# Side-chain edits in a minibinder against a CAP domain-containing protein

The target was a CAP domain-containing protein from Verrucomicrobiaceae.

Target sequence: MKTIPCNLLLAAAGAMLLASCGPQLETSTVMMSSGPVSKTDGSLAGNIHAQVNTYRASKGKSALPRHEGLDRMAQQHSEFMRRNRGKFGGASGNLTHYGFEERALNAQHNMSMSNVAENVATCSGSYGSAANTLMGAWKGSSSHEKNIRGQWNATGIGVVVDADGTVFATQLFASENHSPMAMTERMRHF

Starting binder sequence: QDEPDDTRFYIDSSDHIRIPGVFDEQGRPKYRIRQQFVVFRVTFEPDGGEPTYEVLEEEREERIVN

This is the structural model for those sequences.
């Protein structure tokens, strides 16, 4: 049970004090540059991002910054799967990599990236730790785990939760062509 | 949240990786796409312990494209 009254202990230091000022809470929380970051939904996608980077660190890999273009494509794909849930083949009907080659080419041509990989997931129902559970599933599959610890320098994450609590998540991984080694190798092949 | 819950997670991965030195007859580079689809049964423990993951189904596919 994580609903720890520990939050009460922390509230003695922070959250409770925010309540003690009441009106300031409402005004201060609203106006801080929430616009463009928005609707991508922060909390679950941010949790996945943090856990991916924690896992990468445990494997000696660098943390991956989020890239706005990859975030956008990942979010669009998660929304696509949600809108068409049940219509795809396979056991769930909720997952597809449809359009992945187009996403890879977009990243290559419009974002100066080279190699691209994609992990998708869906699960029905609501749980208190969806990010942890998704990470456990991805780490438990060799190809998904390989994508998470691959040689990348950028990532994008998009998550949508449907009205019935069903989660659709997409994570993209890419290597940017800003690496001198990657650029040199490509030029040598031509 | 009352009792242990068994649920199914469906995951799928893909990559699009240039195959070094491989080109088609028109000189265009070729890529490897590898996919793995997995269905897990996830069991949540009532005591809040770590969930368990059991593979129910797995499929793999690999293809080479331009």
């Amino acid at each position: 049970m994580k609903t720890i009254p520990c939050n009460l202990l922390l509230a003695a230091a922070g959250a409770m004090l925010l309540a003690s000022c009441g009106p300031q809470l409402e005004t201060s929380t609203v106006m801080m540059s929430s616009g463009p970051v928005s609707k991508t939904d922060g909390s679950l996608a941010g949790n996945i991002h943090a856990q991916v980077n924690t896992y990468r660190a445990s494997k000696g890999k660098s943390a991956l910054p989020r890239h706005e273009g990859l975030d956008r494509m990942a979010q669009q794909h998660s929304e696509f799967m949600r809108r068409n849930r049940g219509k795809f083949g396979g056991a769930s009907g909720n997952l597809t990599h449809y359009g992945f080659e187009e996403r890879a080419l977009n990243a290559q041509h419009n974002m100066s990236m080279s190699n691209v990989a994609e992990n998708v997931a869906t699960c029905s129902g609501s749980y208190g730790s969806a990010a942890n559970t998704l990470m456990g599933a991805w780490k438990g599959s060799s190809s998904h785990e390989k994508n998470i610890r691959g040689q990348w320098n950028a990532t994008g994450i998009g998550v949508v939760v449907d009205a019935d609590g069903t989660v659709f998540a997409t994570q993209l991984f890419a290597s940017e062509n800003h690496s001198p080694m990657a650029m040199t190798e490509r030029m040598r092949h031509f | 949240q009352d009792e242990p819950d068994d649920t199914r997670f469906y995951i799928d991965s893909s990559d699009h990786i240039r195959i070094p030195g491989v080109f088609d007859e028109q000189g265009r580079p070729k890529y490897r796409i590898r996919q793995q689809f997995v269905v897990f049964r996830v069991t949540f423990e009532p005591d809040g312990g770590e969930p368990t993951y059991e593979v129910l189904e797995e499929e793999r596919e690999e293809r080479i494209v331009n």

Every structure and binding outcome here was predicted by computer, and none was measured.

## Step 1: H16R

H16R raised predicted affinity and entered the working design. On the binder's first strand, His16 had rested against target Phe100 and Ala104 and paired its backbone with target Val116. Arginine kept all of this and added a hydrogen bond to target Gln108, so its longer reach probably explained the gain.

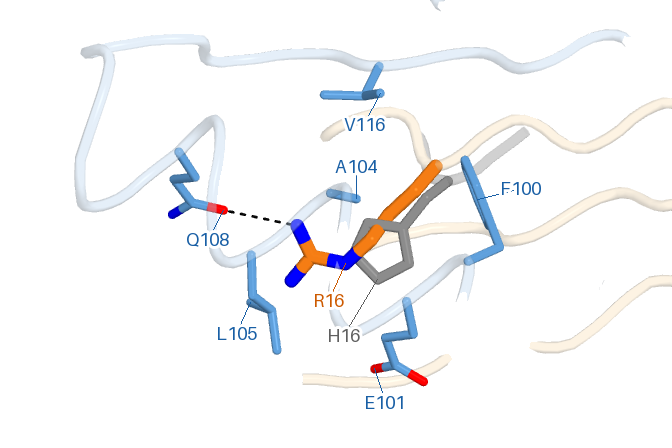
H16R near target Phe100, Ala104, Gln108 and Val116, with the old side chain gray, the new one orange and target residues blue. The close-ups each come from a single predicted structure, whose polar contacts are dashed; a bond that most other predictions lack is treated as absent in the text.

## Step 2: F9R

With F9R, computed binding went down sharply, and the edit was dropped. The binder's first-strand Phe9 had nestled against target Cys123, Thr133, Leu134 and Ala137. The variant could not be placed reliably on the target, plausibly because this largely nonpolar patch could not accommodate a charge.

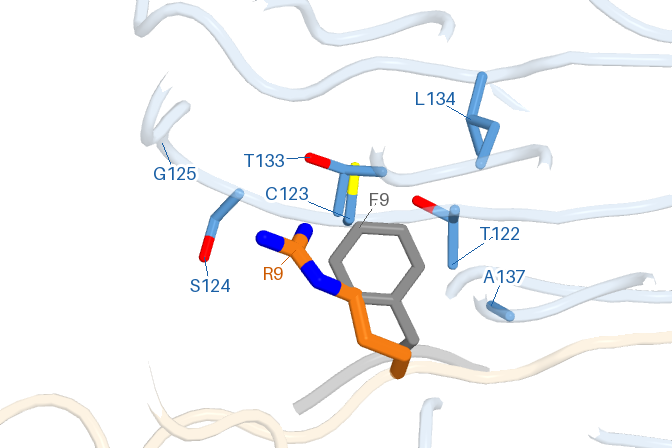
F9R, laid onto the earlier design's pose, with target Cys123, Thr133, Leu134 and Ala137.

## Step 3: Y10L+F23N

Y10L+F23N was predicted to be neutral and was not kept. Binder Tyr10, on the first strand, had contacted target Ala91, Ser92, Leu95 and Thr122, pairing backbones with the last. Leucine only grazed the target, and the binder shifted. Binder loop position 23 had no lasting contact either way. The contacts did not explain why these losses cost so little.

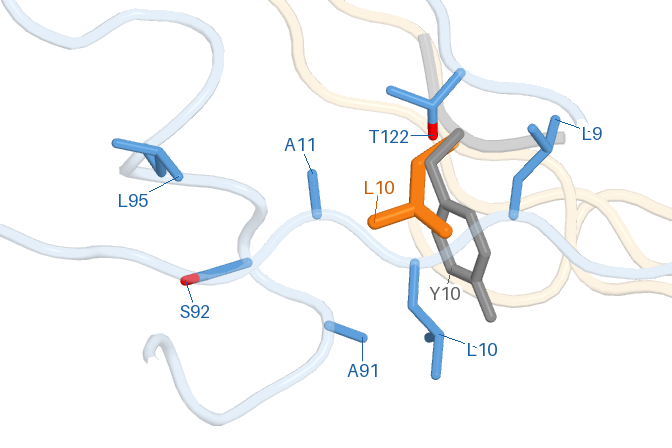
Y10L beside target Ala91, Ser92, Leu95 and Thr122.

## Step 4: D5R

D5R came out ahead in the prediction and was carried forward. Early in the binder's first strand, Asp5 had just brushed target Tyr127, while arginine found no regular partner in this model. Removing a negative charge may have helped, but no new bond at this position accounted for the result.

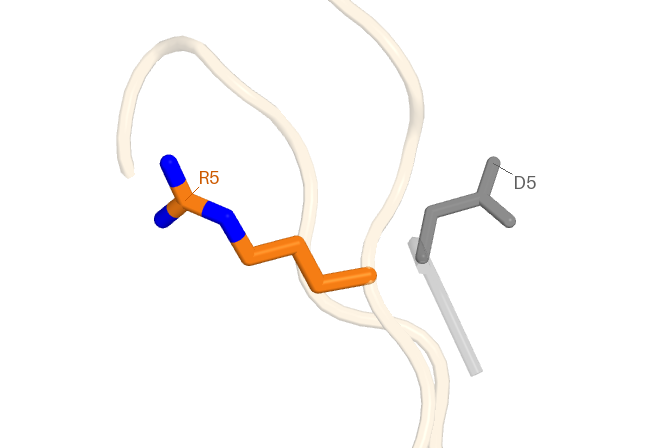
D5R, with no target residue near enough to be drawn.

## Step 5: Q35K

Q35K scored far below the working design, so glutamine stayed. From the binder's second strand, Gln35 had lain against target His97 and hydrogen-bonded to it. Lysine hardly reached that ring, and binder Ser14 lost its backbone bond to target Asn147. A neutral amide, able to donate or accept hydrogen bonds, likely suited the histidine better than a positive amine.

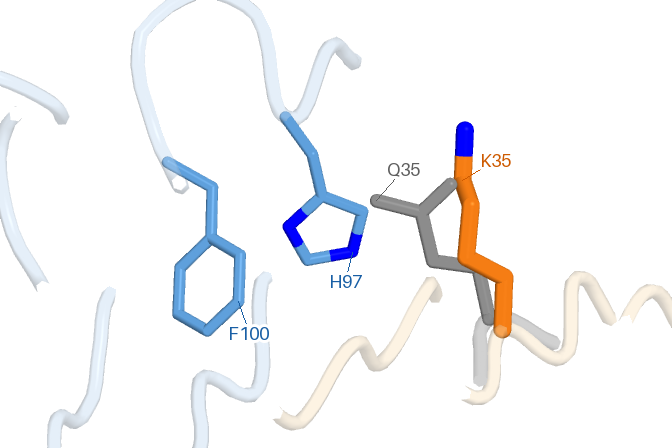
Q35K next to target His97 and Phe100.

## Step 6: D6S+D15S

D6S+D15S was predicted to be beneficial, and both first-strand edits joined the working design. Binder position 6 made no consistent target contact before or after. Binder Ser15 stayed against target Ala117 but gave up the aspartate's salt bridge to target Lys146, which was apparently dispensable. Shedding negative charge may again have helped, though neither edit could be credited alone.

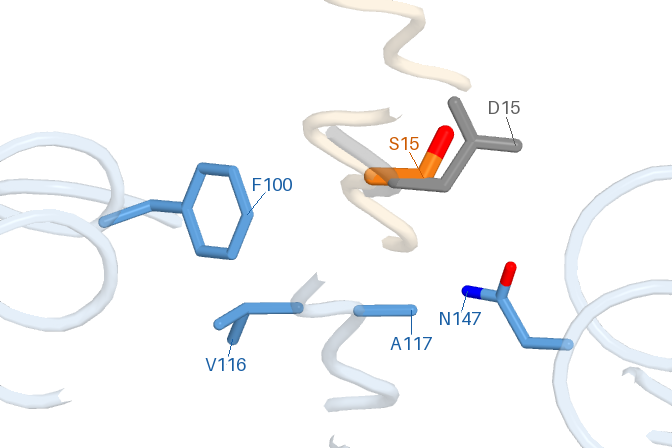
D15S, with the old binder laid onto the new pose, near target Val116, Ala117 and Asn147.

## Step 7: D12S

D12S lowered predicted affinity and was set aside. Midway along the binder's first strand, Asp12 had touched target Thr96 and hydrogen-bonded to both the side chain and backbone of target His97. Serine kept the bond to the histidine side chain but lost the other two interactions. It was probably too short to replace the branched carboxylate.

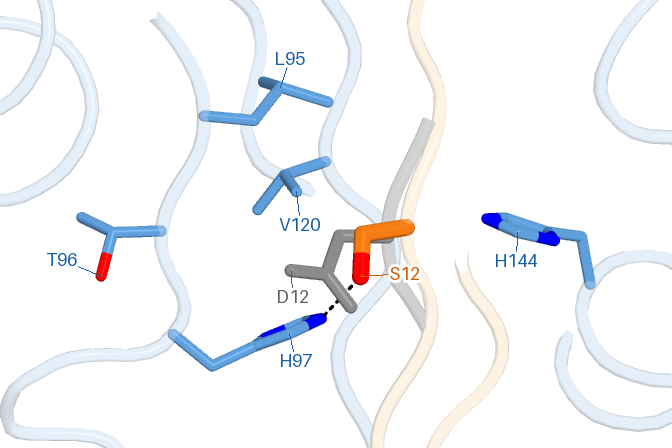
D12S among target Thr96, His97, Val120 and His144.

## Step 8: I11Y

I11Y came out far behind in the prediction and was discarded. The binder's first-strand Ile11 had fitted among target Ala121, Ala137, Trp138 and His144. With tyrosine, no dependable binding arrangement emerged. The pocket presumably had room for a compact aliphatic group but not for a long ring ending in a hydroxyl.

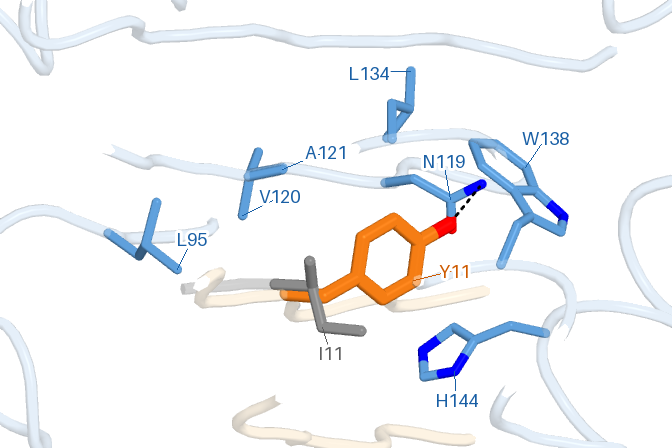
I11Y with target Ala121, Leu134, Trp138 and His144.

## Step 9: F40A

After F40A, computed binding went down, so phenylalanine was retained. Phe40, on the binder's second strand, had covered target Ala137, a contact alanine could not maintain. Binder Ile11 also lost touch with target Ala121 and Trp138, suggesting that the ring helped seat the neighbouring hydrophobic cluster.

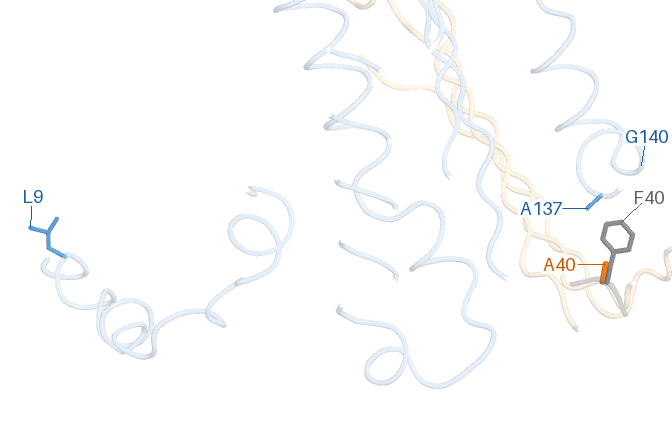
F40A opposite target Ala137 and Gly140.

## Step 10: S15L

S15L was predicted to be strongly deleterious, and binder Ser15 remained. Leucine kept the contact with target Ala117 and added target Trp152. However, the binder moved, its Ser14 losing the backbone bond to target Asn147 and its Arg16 leaving target Ala104. The hydrophobic bulk seemed to win a local contact at the expense of the strand's overall fit.

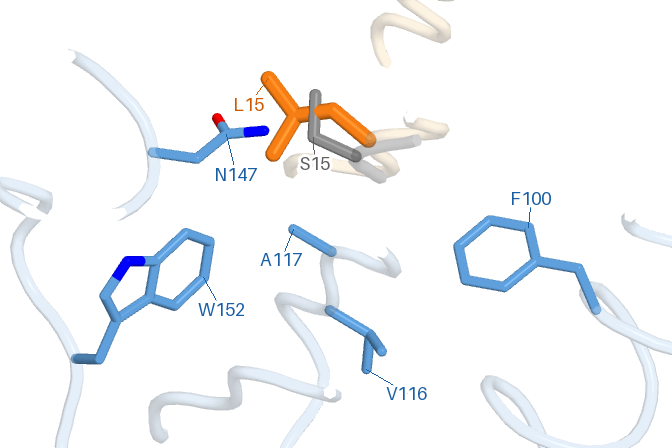
S15L near target Ala117, Asn147 and Trp152.

## Step 11: T7I

T7I left predicted affinity about level and was not adopted. Thr7, in the binder's first strand, had hydrogen-bonded to the backbone of target Ser124. Isoleucine, lacking a hydroxyl, merely skimmed target Cys123, Ser124 and Ser126. That bond apparently contributed little, as often happens where water can substitute.

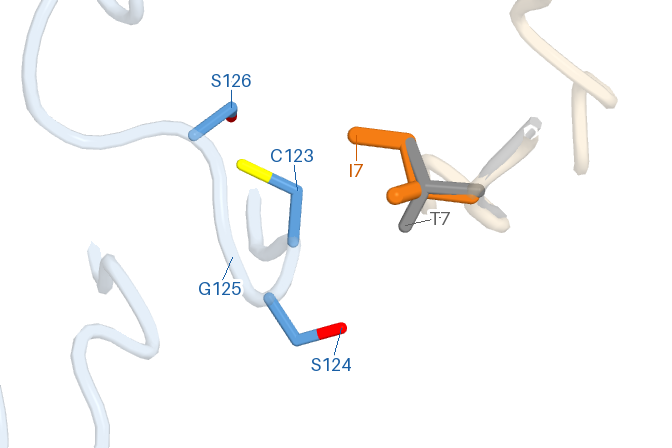
T7I alongside target Cys123, Ser124 and Ser126.

## Step 12: D12Y+Q35S

D12Y+Q35S scored below the working design and was rejected. Binder Tyr12 lay across target Leu95, Thr96 and His97 and kept its own backbone bonds, but lacked the aspartate's hydrogen bonds to that histidine. Binder Ser35 scarcely reached the same ring. Both edits thinned the interactions there, so either could have caused the decline.

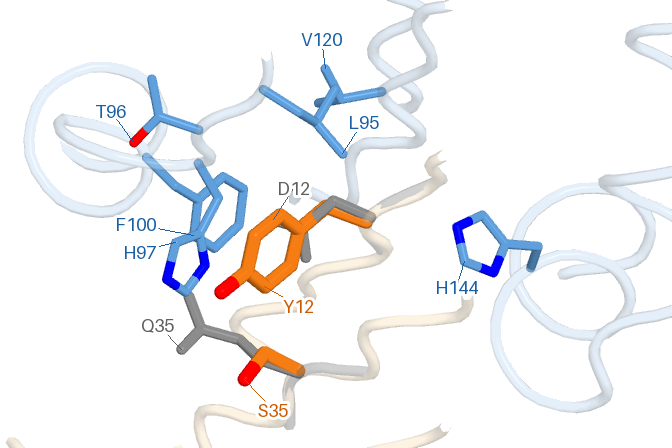
D12Y+Q35S around target Leu95, Thr96, His97 and Phe100.

## Step 13: Y53V

With Y53V, predicted affinity fell steeply, and the working design was unchanged. From the binder's third strand, Tyr53 had lain over target Gly136 and Ala137 and hydrogen-bonded to the backbone of target Thr133. Valine held none of these contacts, and the binder changed position. Small helix residues leave a flat surface, which probably suited a ring with a hydroxyl at its tip.

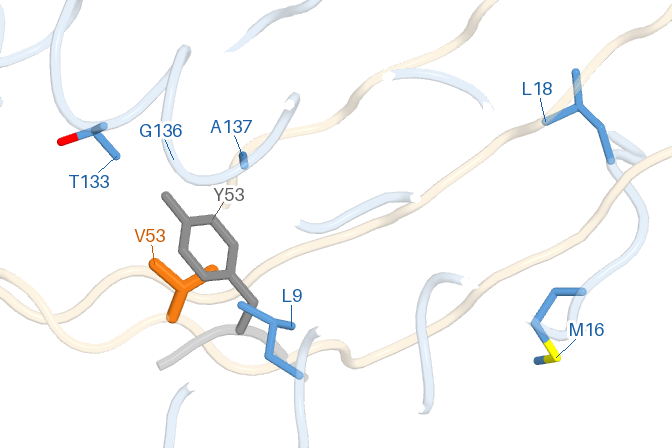
Y53V facing target Thr133, Gly136 and Ala137.

## Step 14: R5M+E54V

R5M+E54V roughly tied with the working design in the prediction and was not taken up. Binder Arg5 had by now settled against target Tyr127, whereas methionine made no persistent contact. Binder position 54, on the third strand, had no steady partner in either form. The tie hinted that step 4 owed more to losing aspartate than to gaining arginine, although the second edit clouded that reading.

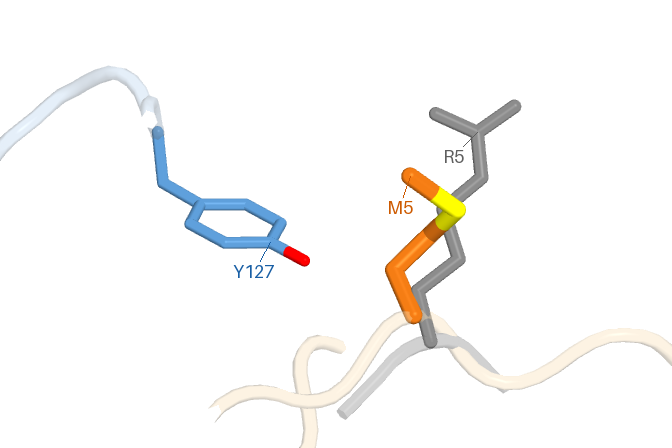
R5M beside target Tyr127.

## Step 15: S14F

S14F sent computed binding down and was left out. On the binder's first strand, both residues touched target Phe100 and paired backbones with target Glu118. Phenylalanine added contact with target His97, but the backbone bond to target Asn147 disappeared, and binder Arg16 lost target Ala104 and Gln108. As with S15L, a large side chain appeared to unsettle this stretch.

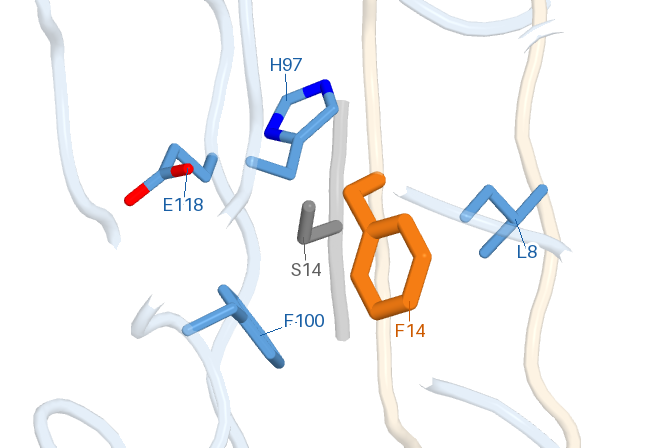
S14F with target His97, Phe100 and Glu118.

## Step 16: T52I+L56F

T52I+L56F came out behind in the prediction, and neither edit was kept. Neither of these third-strand binder positions engaged the target consistently, before or after. Even so, the binder shifted and its Tyr53 lost the bond to target Thr133. The effect looked indirect and could not be assigned to one edit.

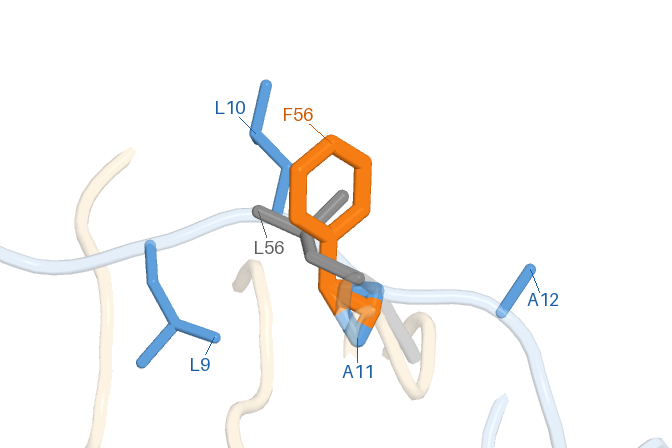
L56F, with the old binder laid onto the new pose, near target Leu9, Leu10, Ala11 and Ala12.

## The resulting design: D5R+D6S+D15S+H16R

The best design overall was the one reached in step 6. It scored far above the starting binder in predicted binding, and its interface was modelled with confidence.

Final binder sequence: QDEPRSTRFYIDSSSRIRIPGVFDEQGRPKYRIRQQFVVFRVTFEPDGGEPTYEVLEEEREERIVN

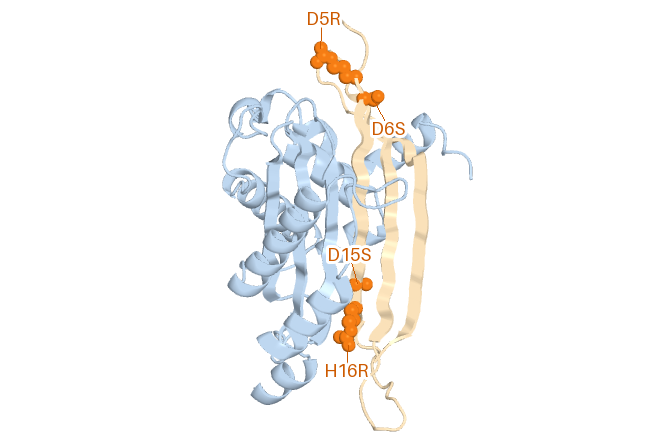
The whole final complex, with the target pale blue, the binder pale orange and side chains that differ from the start as orange spheres.

## What this target wanted from a binder

The predictions favored a first strand that paired its backbone, at binder positions 10, 12, 14 and 16, with target Thr122, Val120, Glu118 and Val116. Beside that pairing, they favored a hydrophobic group against the target helix spanning Thr133 to Trp138. The binder supplied it with aromatic Phe9 and Phe40, compact Ile11, and Tyr53 with its hydrogen-bonding hydroxyl.

Around target His97, the preference was for polar partners with enough reach, namely binder Asp12 and Gln35. The best-scoring binder had small serines at 14 and 15, a long hydrogen-bond donor at 16 reaching target Gln108, and no acidic residue at 5, 6 or 15, though the last two were removed only together.

On the binder, the predictions argued against arginine at 9, a bulky ring at 11, lysine at 35, shortened side chains at 12, 40 or 53, and large hydrophobic residues at 14 or 15, even when those added contacts. Binder position 7 tolerated the edit tried, as did 10, 23 and 54 within pairs, but the edits at 52 and 56 showed that a lack of direct contact did not make a change safe.